# Interface mutations in an antibody Fv designed against a Soonwooa lipocalin-like domain-containing protein

Target sequence: MKTLLLAFGLLTLFNCNASKTNADDSKKHDSQLIGKWSMAFDNASITRSRTITREADGKFVADNATRIQGRAQRYQTSGTWWTDNGFYYEANIQSGDTIKYKYKVDNVSKLSFEKESSTEEDYKYFEVRQ

Starting Fv: VH: QVQLQETGGGLVQPGGSMKISCVTSGFTFSDYAMSWVRQSPGKGLEWVAEIQIKRYSYTTYYAPSVKGRFTVSRDDSQNMVYLQMNNLRAEDTGIYYCAQLNYDSDALTYWGQGTTVTVSS VL: DIVLTQTPLTLPVSPGQRATISCRASQSSNPNIIIEINWYQQKPGQPPKLLVHATSKLQSGVPARFSGSGSGTDFTLTIHPVEPEDFATYYCQQSLGVPQTFGGGTKLEIK

Here is the predicted structure of the unmutated complex.
């Protein structure tokens, strides 16, 4: 439950001044994460999906879809991404939030992400290359 | 072969009530959300109501123009969708279609032939 | 509510020509919301028939001369070449949220 909410924790109001992501050339970008990737989450009353495109320069754009009680919403998010010491970071320009996940490249077509533990259960998801 | 057939339309006085039905066949009815859409010369096509599948607890949605007066329901064992219409008004006059929603796009993939509801004194 | 405005209201064309029908959606208060448009054909005495859904996906059994495109608030249905059986009224529809809404229709007429 909470893993998907944290992964999609940006269903809040969108700010349309999102054009101004500034890639920081000192940040590293694991080339294995570049490209178009998809994830899906499905439980009894909610489905969520995201298709993210990560660029080599550290920009991303994601198309998001949710279906809650059968009603769909689709919206786009964008910002910057980078990697550091086995962690993946994603700064969402619409929310101003930055997420931090431990990541693993399982193979050329699969990525795994995990939020570090708390007193609650760990949050995990994976992405599949399109 | 997918088929949808509406029945139960007719003439009713303002303030009256009417229930229309849609029987379906040729698809797994319980897997699909269903909508009612009406059509009139003055207002064209107007979405009226939607009923979701069991997964979404049969949640219903209504157009503002009918909310509080109309009730959509379904019977998955009979492959039927219904629309109970209360406190009818002249502007409710039209052809009422039932339609199947596409799982992904929510487009109205298959439509019935319609049943005519006339609200007139 | 998202209001859909179709233009033109009436489109006279000859068979063999290209017909282009426009559907413009009112702007959402949240500009990052993605609008998708479905297109229907209706002939007199018949229910609407789905042609295109999700803006550009052709419904099974619909001829390839029909195509949909667009993004943001501006969407089009294109018929090329127009065939005699294509003279009908065309409606756009958005299925985002509640209420779902339809355009006012475009009548494709023989010129």
């Amino acid at each position: 439950m909470k893993t998907l909410l944290l992964a999609f924790g940006l269903l809040t109001l969108f700010n349309c001044n999102a054009s101004k992501t500034n890639a920081d050339d000192s940040k590293k970008h694991d080339s294995q994460l570049i490209g178009k990737w998809s994830m899906a989450f499905d439980n009894a009353s909610i489905t969520r999906s995201r298709t993210i495109t990560r660029e080599a320069d550290g920009k991303f754009v994601a198309d998001n879809a949710t279906r809650i009680q059968g009603r769909a919403q689709r919206y786009q998010t964008s910002g910057t991404w980078w990697t550091d010491n086995g962690f993946y970071y994603e700064a969402n320009i619409q929310s101003g939030d930055t997420i931090k996940y431990k990541y693993k490249v399982d193979n050329v077509s699969k990525l795994s992400f995990e939020k570090e533990s708390s007193t609650e259960e760990d949050y995990k998801y994976f992405e599949v290359r399109q | 072969q997918v088929q949808l057939q509406e029945t139960g339309g007719g003439l009713v006085q303002p303030g009256g009530s009417m229930k229309i039905s849609c029987v379906t066949s040729g698809f797994t009815f319980s897997d699909y959300a269903m909508s009612w859409v009406r059509q009139s010369p003055g207002k064209g096509l107007e979405w009226v109501a939607e009923i979701q599948i069991k997964r979404y607890s049969y949640t219903t949605y209504y157009a503002p123009s009918v909310k509080g007066r109309f009730t959509v329901s379904r019977d998955d064992s009979q492959n039927m969708v219904y629309l109970q219409m209360n406190n009818l008004r002249a502007e409710d006059t039209g052809i009422y279609y039932c339609a199947q929603l596409n799982y992904d796009s929510d487009a109205l993939t298959y439509w019935g032939q319609g049943t005519t509801v006339t609200v007139s004194s | 509510d998202i209001v859909l405005t179709q233009t033109p209201l009436t489109l006279p064309v000859s068979p063999g020509q290209r017909a282009t029908i426009s559907c413009r959606a009112s702007q959402s208060s949240n500009p990052n919301i993605i609008i998708e448009i479905n297109w229907y054909q209706q002939k007199p005495g018949q229910p609407p028939k789905l042609l295109v859904h999700a803006t550009s996906k052709l419904q099974s059994g619909v001829p390839a001369r029909f195509s949909g495109s667009g993004s943001g608030t501006d969407f089009t249905l294109t018929i090329h070449p127009v065939e005699p059986e294509d003279f009908a009224t065309y409606y756009c529809q958005q299925s985002l949220g509640v209420p779902q809404t339809f355009g006012g229709g475009t009548k494709l007429e023989i010129k």

The site on this lipocalin-like protein centres on target residues Arg67 to Gln76, two strands and their connecting loop, with Asp42 to Ser45 alongside. Arg67, Arg71 and Arg74 make it strongly basic.

Binder residues carry the prefix H: (heavy chain) or L: (light chain) and are numbered sequentially along each chain; unprefixed residues belong to the target. All structures and outcomes are computed predictions, untested by experiment.

## 1. H:Arg55Glu

H:Arg55, in CDR-H2, forms a salt bridge with Asp42 and hydrogen bonds to the backbone of Asn43 and Ala44. Relative to the starting design, the predicted annotation for H:Arg55Glu is affinity-reducing.

Glutamate only grazes Ala44, although H:Asp106 gains a salt bridge with Arg71. An acid probably fits poorly because it repels Asp42 and cannot donate the lost hydrogen bonds. Arginine stays.

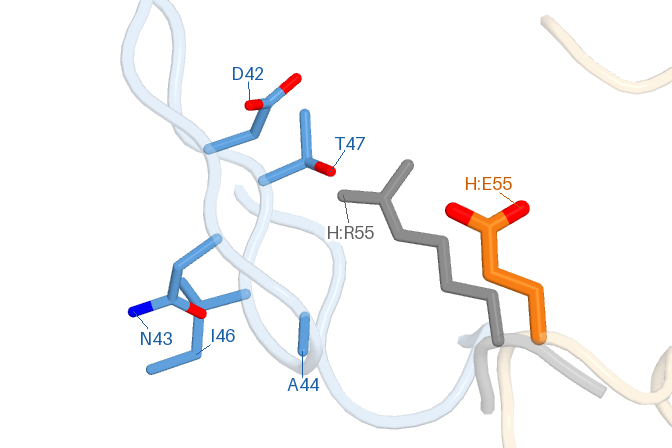
H:Arg55Glu near Asp42, Asn43 and Ala44, with the old side chain gray, the new one orange and target residues blue. Throughout, dashed lines are the polar contacts of just the one model drawn; the description keeps to bonds found in a majority of the models.

## 2. L:Ile34Leu

L:Ile34, in CDR-L1, pairs its backbone with that of Arg74 and lies against Arg74, Tyr75 and Gln76. Introducing L:Ile34Leu is expected to leave binding about the same.

Leucine keeps these contacts except Gln76, while H:Arg55 gains a hydrogen bond to Thr47 and H:Asp106 a salt bridge with Arg71. Either aliphatic isomer appears adequate, and the starting design stands.

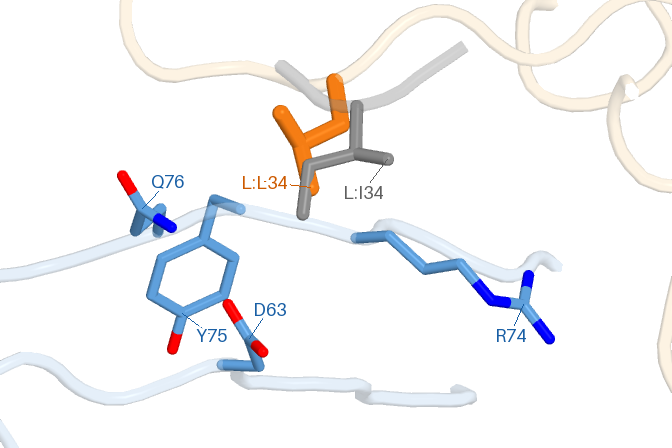
L:Ile34Leu beside Asp63, Arg74, Tyr75 and Gln76.

## 3. H:Tyr56Trp + L:Ile33Arg

H:Tyr56, in CDR-H2, rests on Ser45, Arg67, Gln69 and Gly70; L:Ile33, in CDR-L1, contacts Gln73. Against the starting design, the modelled binding outcome is a gain.

Tryptophan keeps the tyrosine's contacts and extends to Ile46 and Thr47, whereas L:Arg33 merely brushes Arg74 and Tyr75. H:Asp106 gains a bridge to Arg71, and H:Arg55 loses its bond to Ala44. The larger ring is a plausible cause, but neither mutation is tested alone. Both are carried forward.

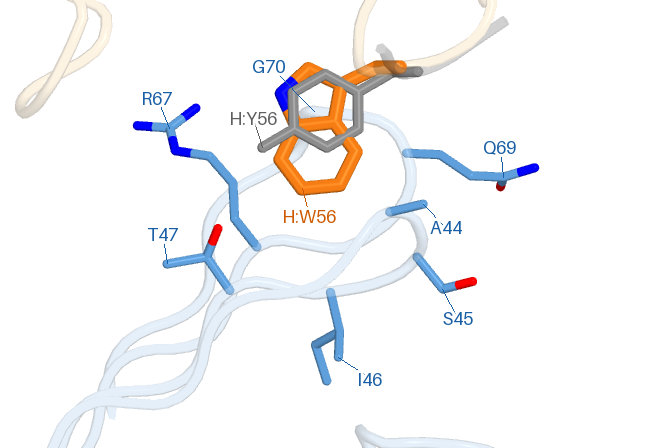
H:Tyr56Trp among Ser45, Ile46, Thr47, Arg67, Gln69 and Gly70.

## 4. L:Glu36Asp

L:Glu36, in CDR-L1, forms a salt bridge with Arg74. The computed verdict on the L:Glu36Asp variant is inconsequential.

Aspartate preserves the bridge, suggesting that charge matters more here than reach. The best design so far keeps glutamate.

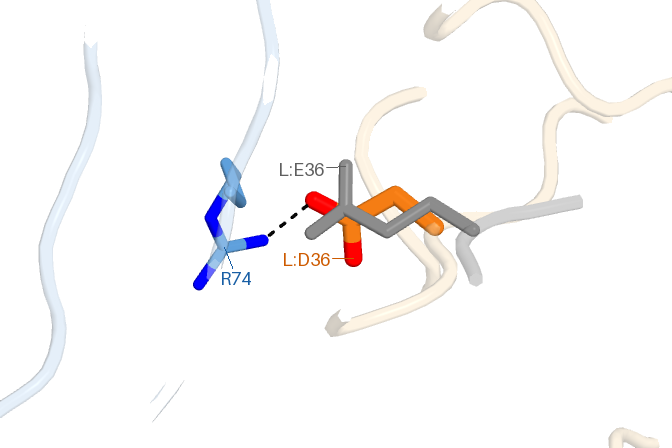
L:Glu36Asp opposite Arg74.

## 5. L:Asn32Glu

L:Asn32, in CDR-L1, makes a backbone-to-backbone hydrogen bond with Gln76 and touches Gln94. L:Asn32Glu is annotated as affinity-enhancing in the prediction.

Glutamate retains these interactions and adds a hydrogen bond to Asn92. L:Pro31 also settles against Gln94, and H:Arg55 regains its bond to Ala44. The longer side chain, a good hydrogen-bond acceptor, probably helps anchor this loop. The variant becomes the best design so far.

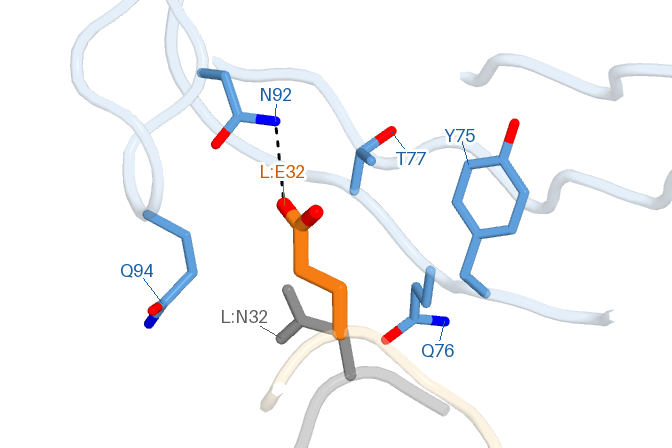
L:Asn32Glu near Gln76, Asn92 and Gln94.

## 6. H:Arg55Tyr + H:Tyr103Phe + L:Glu32Gln

H:Arg55 bonds to the backbone of Asn43 and Ala44, and H:Tyr103, in CDR-H3, bonds through its own backbone to Arg67. L:Glu32 engages Gln76, Asn92 and Gln94. Introducing these mutations is predicted to lower binding sharply.

H:Tyr55 makes only glancing contacts, and L:Gln32 loses the Asn92 bond, while H:Phe103 keeps its backbone bond. The lost hydrogen bonds likely explain the drop, though their shares cannot be separated. The variant is discarded.

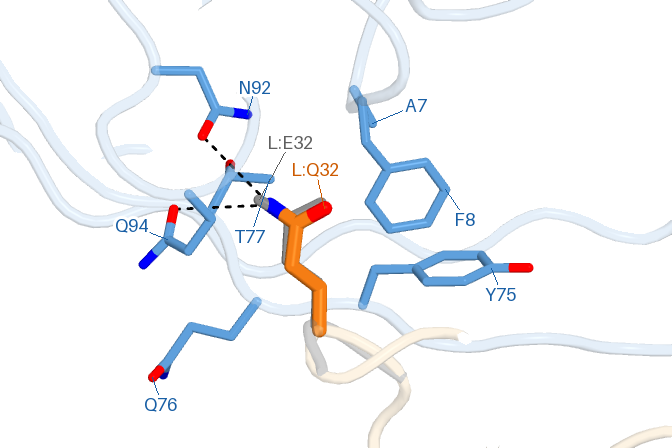
L:Glu32Gln near Gln76, Asn92 and Gln94.

## 7. H:Tyr103Asn + L:Ile34Leu + L:Glu36Tyr

The H:Tyr103 backbone bonds to Arg67, L:Ile34 lies along Arg74 to Gln76, and L:Glu36 pairs with Arg74. Compared with the best design so far, the predicted binding outcome is a large loss.

H:Asn103 and L:Leu34 keep their backbone bonds, with leucine trading Gln76 for Asp63. L:Tyr36 touches Arg74 without a salt bridge, and H:Asp106 switches from Arg71 to Arg74. Because leucine alone is tolerated in variant 2, the missing acid is a likely cause, although removing the H:Tyr103 ring may contribute. None is kept.

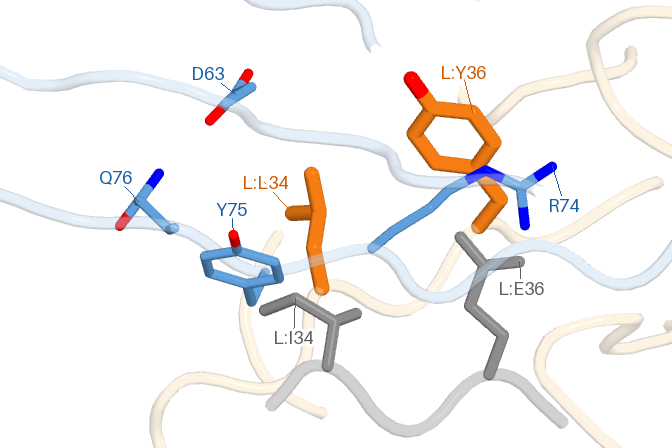
L:Ile34Leu + L:Glu36Tyr beside Asp63, Arg74, Tyr75 and Gln76.

## 8. H:Trp56Leu + H:Thr59Leu + L:Gly97Val

In CDR-H2, H:Trp56 covers Ser45 to Thr47, Arg67, Gln69 and Gly70, and H:Thr59 touches Gln69. The backbone of L:Gly97, in CDR-L3, bonds to Arg71 and Ala72. The computed verdict on this variant is strongly detrimental.

The complex cannot be modelled reliably, so no contacts explain the result. Loss of the broad aromatic surface is one possibility. The best design so far is unchanged.

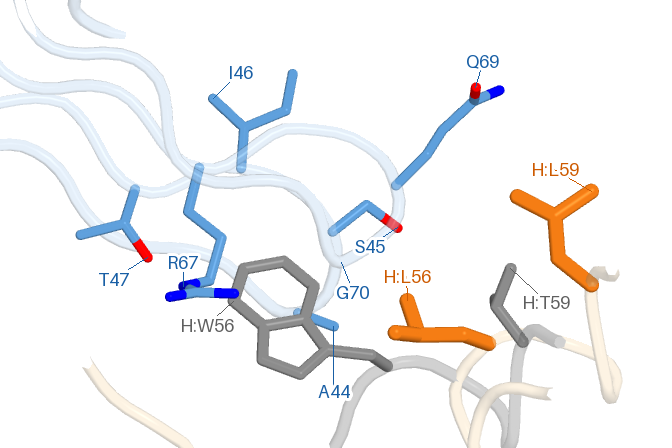
H:Trp56Leu + H:Thr59Leu with Ser45, Ile46, Thr47, Arg67, Gln69 and Gly70.

## 9. L:Ser29Asp

L:Ser29, in CDR-L1, has no persistent contact with the target. The predicted annotation for L:Ser29Asp is affinity-neutral.

Aspartate likewise finds no partner, suggesting that extra negative charge does little unless it meets a target residue. Serine stays.

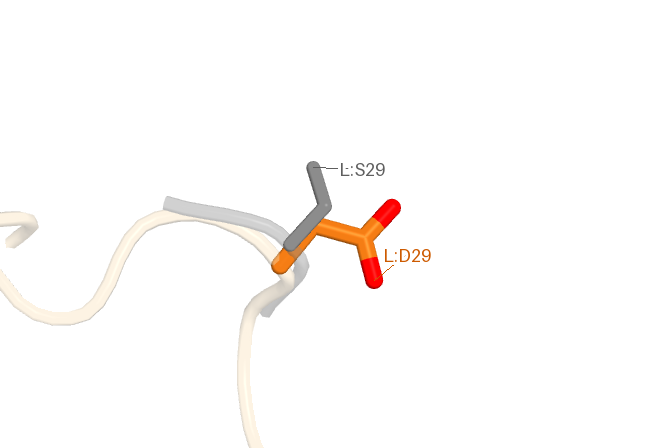
L:Ser29Asp, with no target residue close enough to be drawn.

## 10. H:Trp56Tyr + L:Gly97Met

H:Trp56 spans the Ser45 and Arg67 segments, while L:Gly97 bonds to Arg71 and Ala72. Introducing this pair is expected to lower binding.

Tyrosine retains Arg67, Gln69 and Gly70 but gives up Ser45 to Thr47. Methionine loses the backbone bonds and only skims Arg71. Reduced ring coverage would agree with variant 3, though the mutations are again confounded. Neither is adopted.

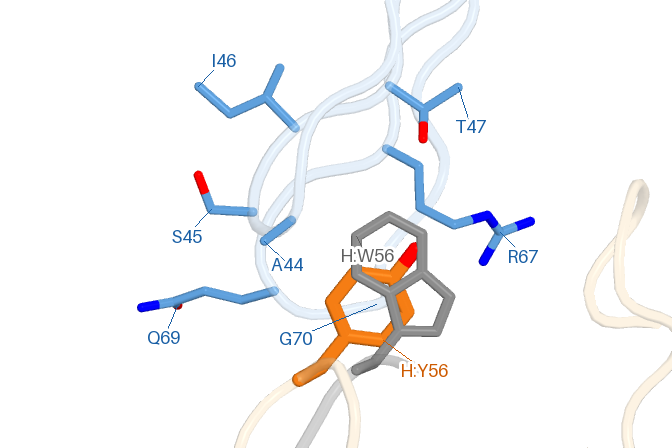
H:Trp56Tyr among Ser45, Ile46, Thr47, Arg67, Gln69 and Gly70.

## 11. H:Leu101Thr + L:Ile34Arg

H:Leu101, in CDR-H3, lightly contacts Arg71; L:Ile34 lies against Arg74, Tyr75 and Gln76. Relative to the best design so far, the modelled binding outcome is a heavy loss.

Threonine makes no lasting contact. L:Arg34 keeps its hold on Arg74 and gains a salt bridge with Asp63, but leaves Tyr75 and Gln76. Several heavy-chain contacts also shift, and H:Asp104 loses its bond to Arg67. The new bridge apparently cannot offset poorer packing at one or both positions. The variant is dropped.

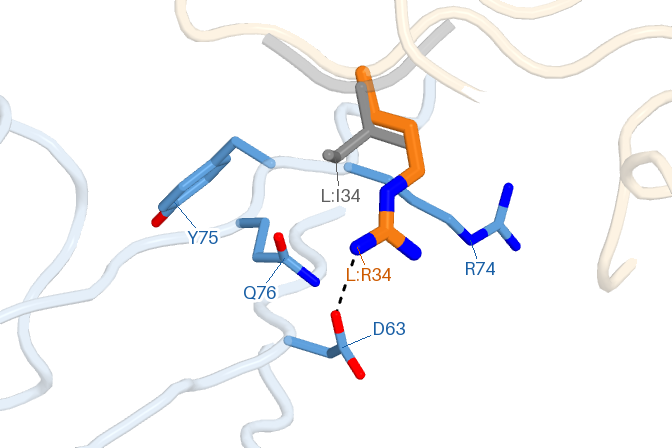
L:Ile34Arg near Asp63, Arg74, Tyr75 and Gln76, with the old binder laid onto the new pose.

## 12. H:Leu101Tyr + L:Arg33Ile + L:Gly97Gln

H:Leu101 grazes Arg71, L:Arg33 sits loosely by Gln73 to Tyr75, and L:Gly97 bonds to Arg71 and Ala72. The computed verdict on this combination is beneficial.

The restored isoleucine rests on Gln73 again. H:Tyr101 only brushes Arg67 and Arg71, and L:Gln97 exchanges the backbone bonds for slight contact with Gln73. Elsewhere, H:Gln52, H:Trp56 and H:Tyr103 gain packing against Gln69, Ile68 and Arg67, respectively, while hydrogen bonds to Gly70 and Ala44 disappear. Better packing may outweigh the lost bonds, but no single mutation can be credited. All three are carried forward.

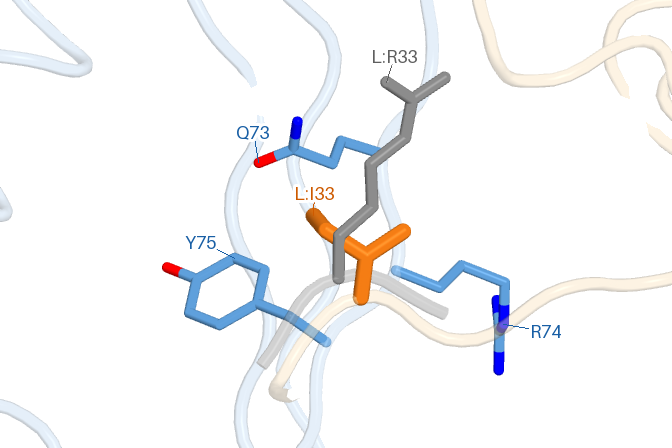
L:Arg33Ile beside Gln73, Arg74 and Tyr75.

## 13. H:Thr59Ile

H:Thr59 leans against Gln69. The prediction annotates H:Thr59Ile as affinity-neutral.

Isoleucine preserves that contact, although H:Gln52 loses Gln69 and H:Tyr103 loses Gly70. The hydroxyl appears dispensable when another branched side chain fills the space. Threonine is retained.

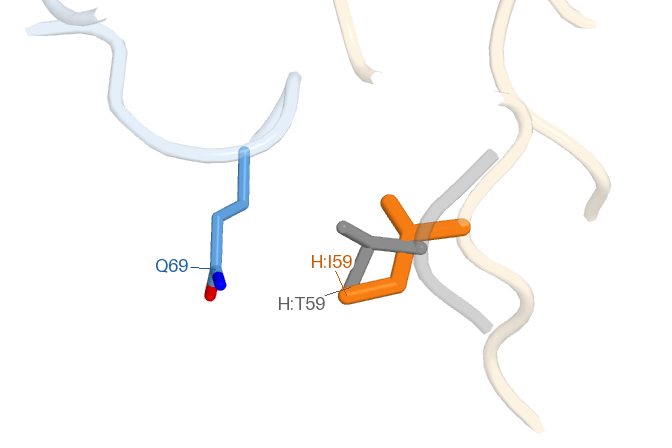
H:Thr59Ile next to Gln69.

## 14. H:Asp106Gln

H:Asp106, in CDR-H3, forms a salt bridge with Arg67. Introducing H:Asp106Gln is predicted to lower binding greatly.

Glutamine makes only marginal contact with Arg67 and Ala72, and CDR-H2 loses packing against Ile68 and Gln69. The charge pair probably both attracts the target and positions this segment for neighbouring contacts. Aspartate stays.

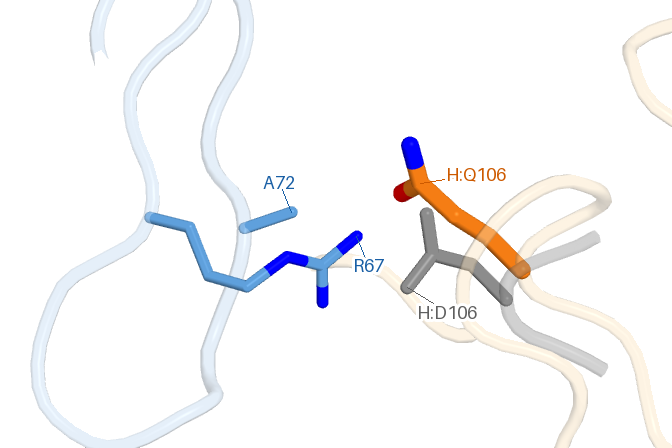
H:Asp106Gln near Arg67 and Ala72.

## Resulting design and target preferences

The best design overall is variant 12, predicted to bind far better than the starting Fv. Its net changes are H:Tyr56Trp + H:Leu101Tyr + L:Asn32Glu + L:Gly97Gln.

Final Fv: VH: QVQLQETGGGLVQPGGSMKISCVTSGFTFSDYAMSWVRQSPGKGLEWVAEIQIKRWSYTTYYAPSVKGRFTVSRDDSQNMVYLQMNNLRAEDTGIYYCAQYNYDSDALTYWGQGTTVTVSS VL: DIVLTQTPLTLPVSPGQRATISCRASQSSNPEIIIEINWYQQKPGQPPKLLVHATSKLQSGVPARFSGSGSGTDFTLTIHPVEPEDFATYYCQQSLQVPQTFGGGTKLEIK

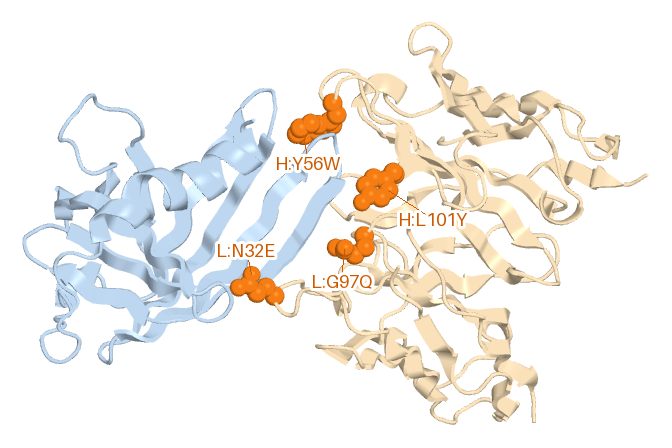
The final complex, with the target pale blue, the binder pale orange and side chains that differ from the start as orange spheres.

The predictions favor acids placed directly against the target's arginines: H:Asp106 at Arg67, and glutamate or aspartate at L:36 facing Arg74. H:Glu50 pairs with Arg71, although it is never varied. Near Asp42 the preference reverses, favoring the positive, hydrogen-bond-donating H:Arg55.

Around these charges, the models favor glutamate at L:32 to reach Asn92, and isoleucine or leucine at L:34, with both positions pairing their backbones with the target strand. A broad ring at H:56, preferably tryptophan, also appears favorable, though its support comes only from combined mutations, as does that for L:Ile33, H:Tyr101 and L:Gln97. L:29 and H:59 tolerate the single changes tried.

The clearest changes to avoid are neutralizing H:Asp106 and reversing the charge of H:Arg55. With less certainty, the predictions also disfavor removing the acid at L:36, shrinking H:Trp56 and placing arginine at L:34.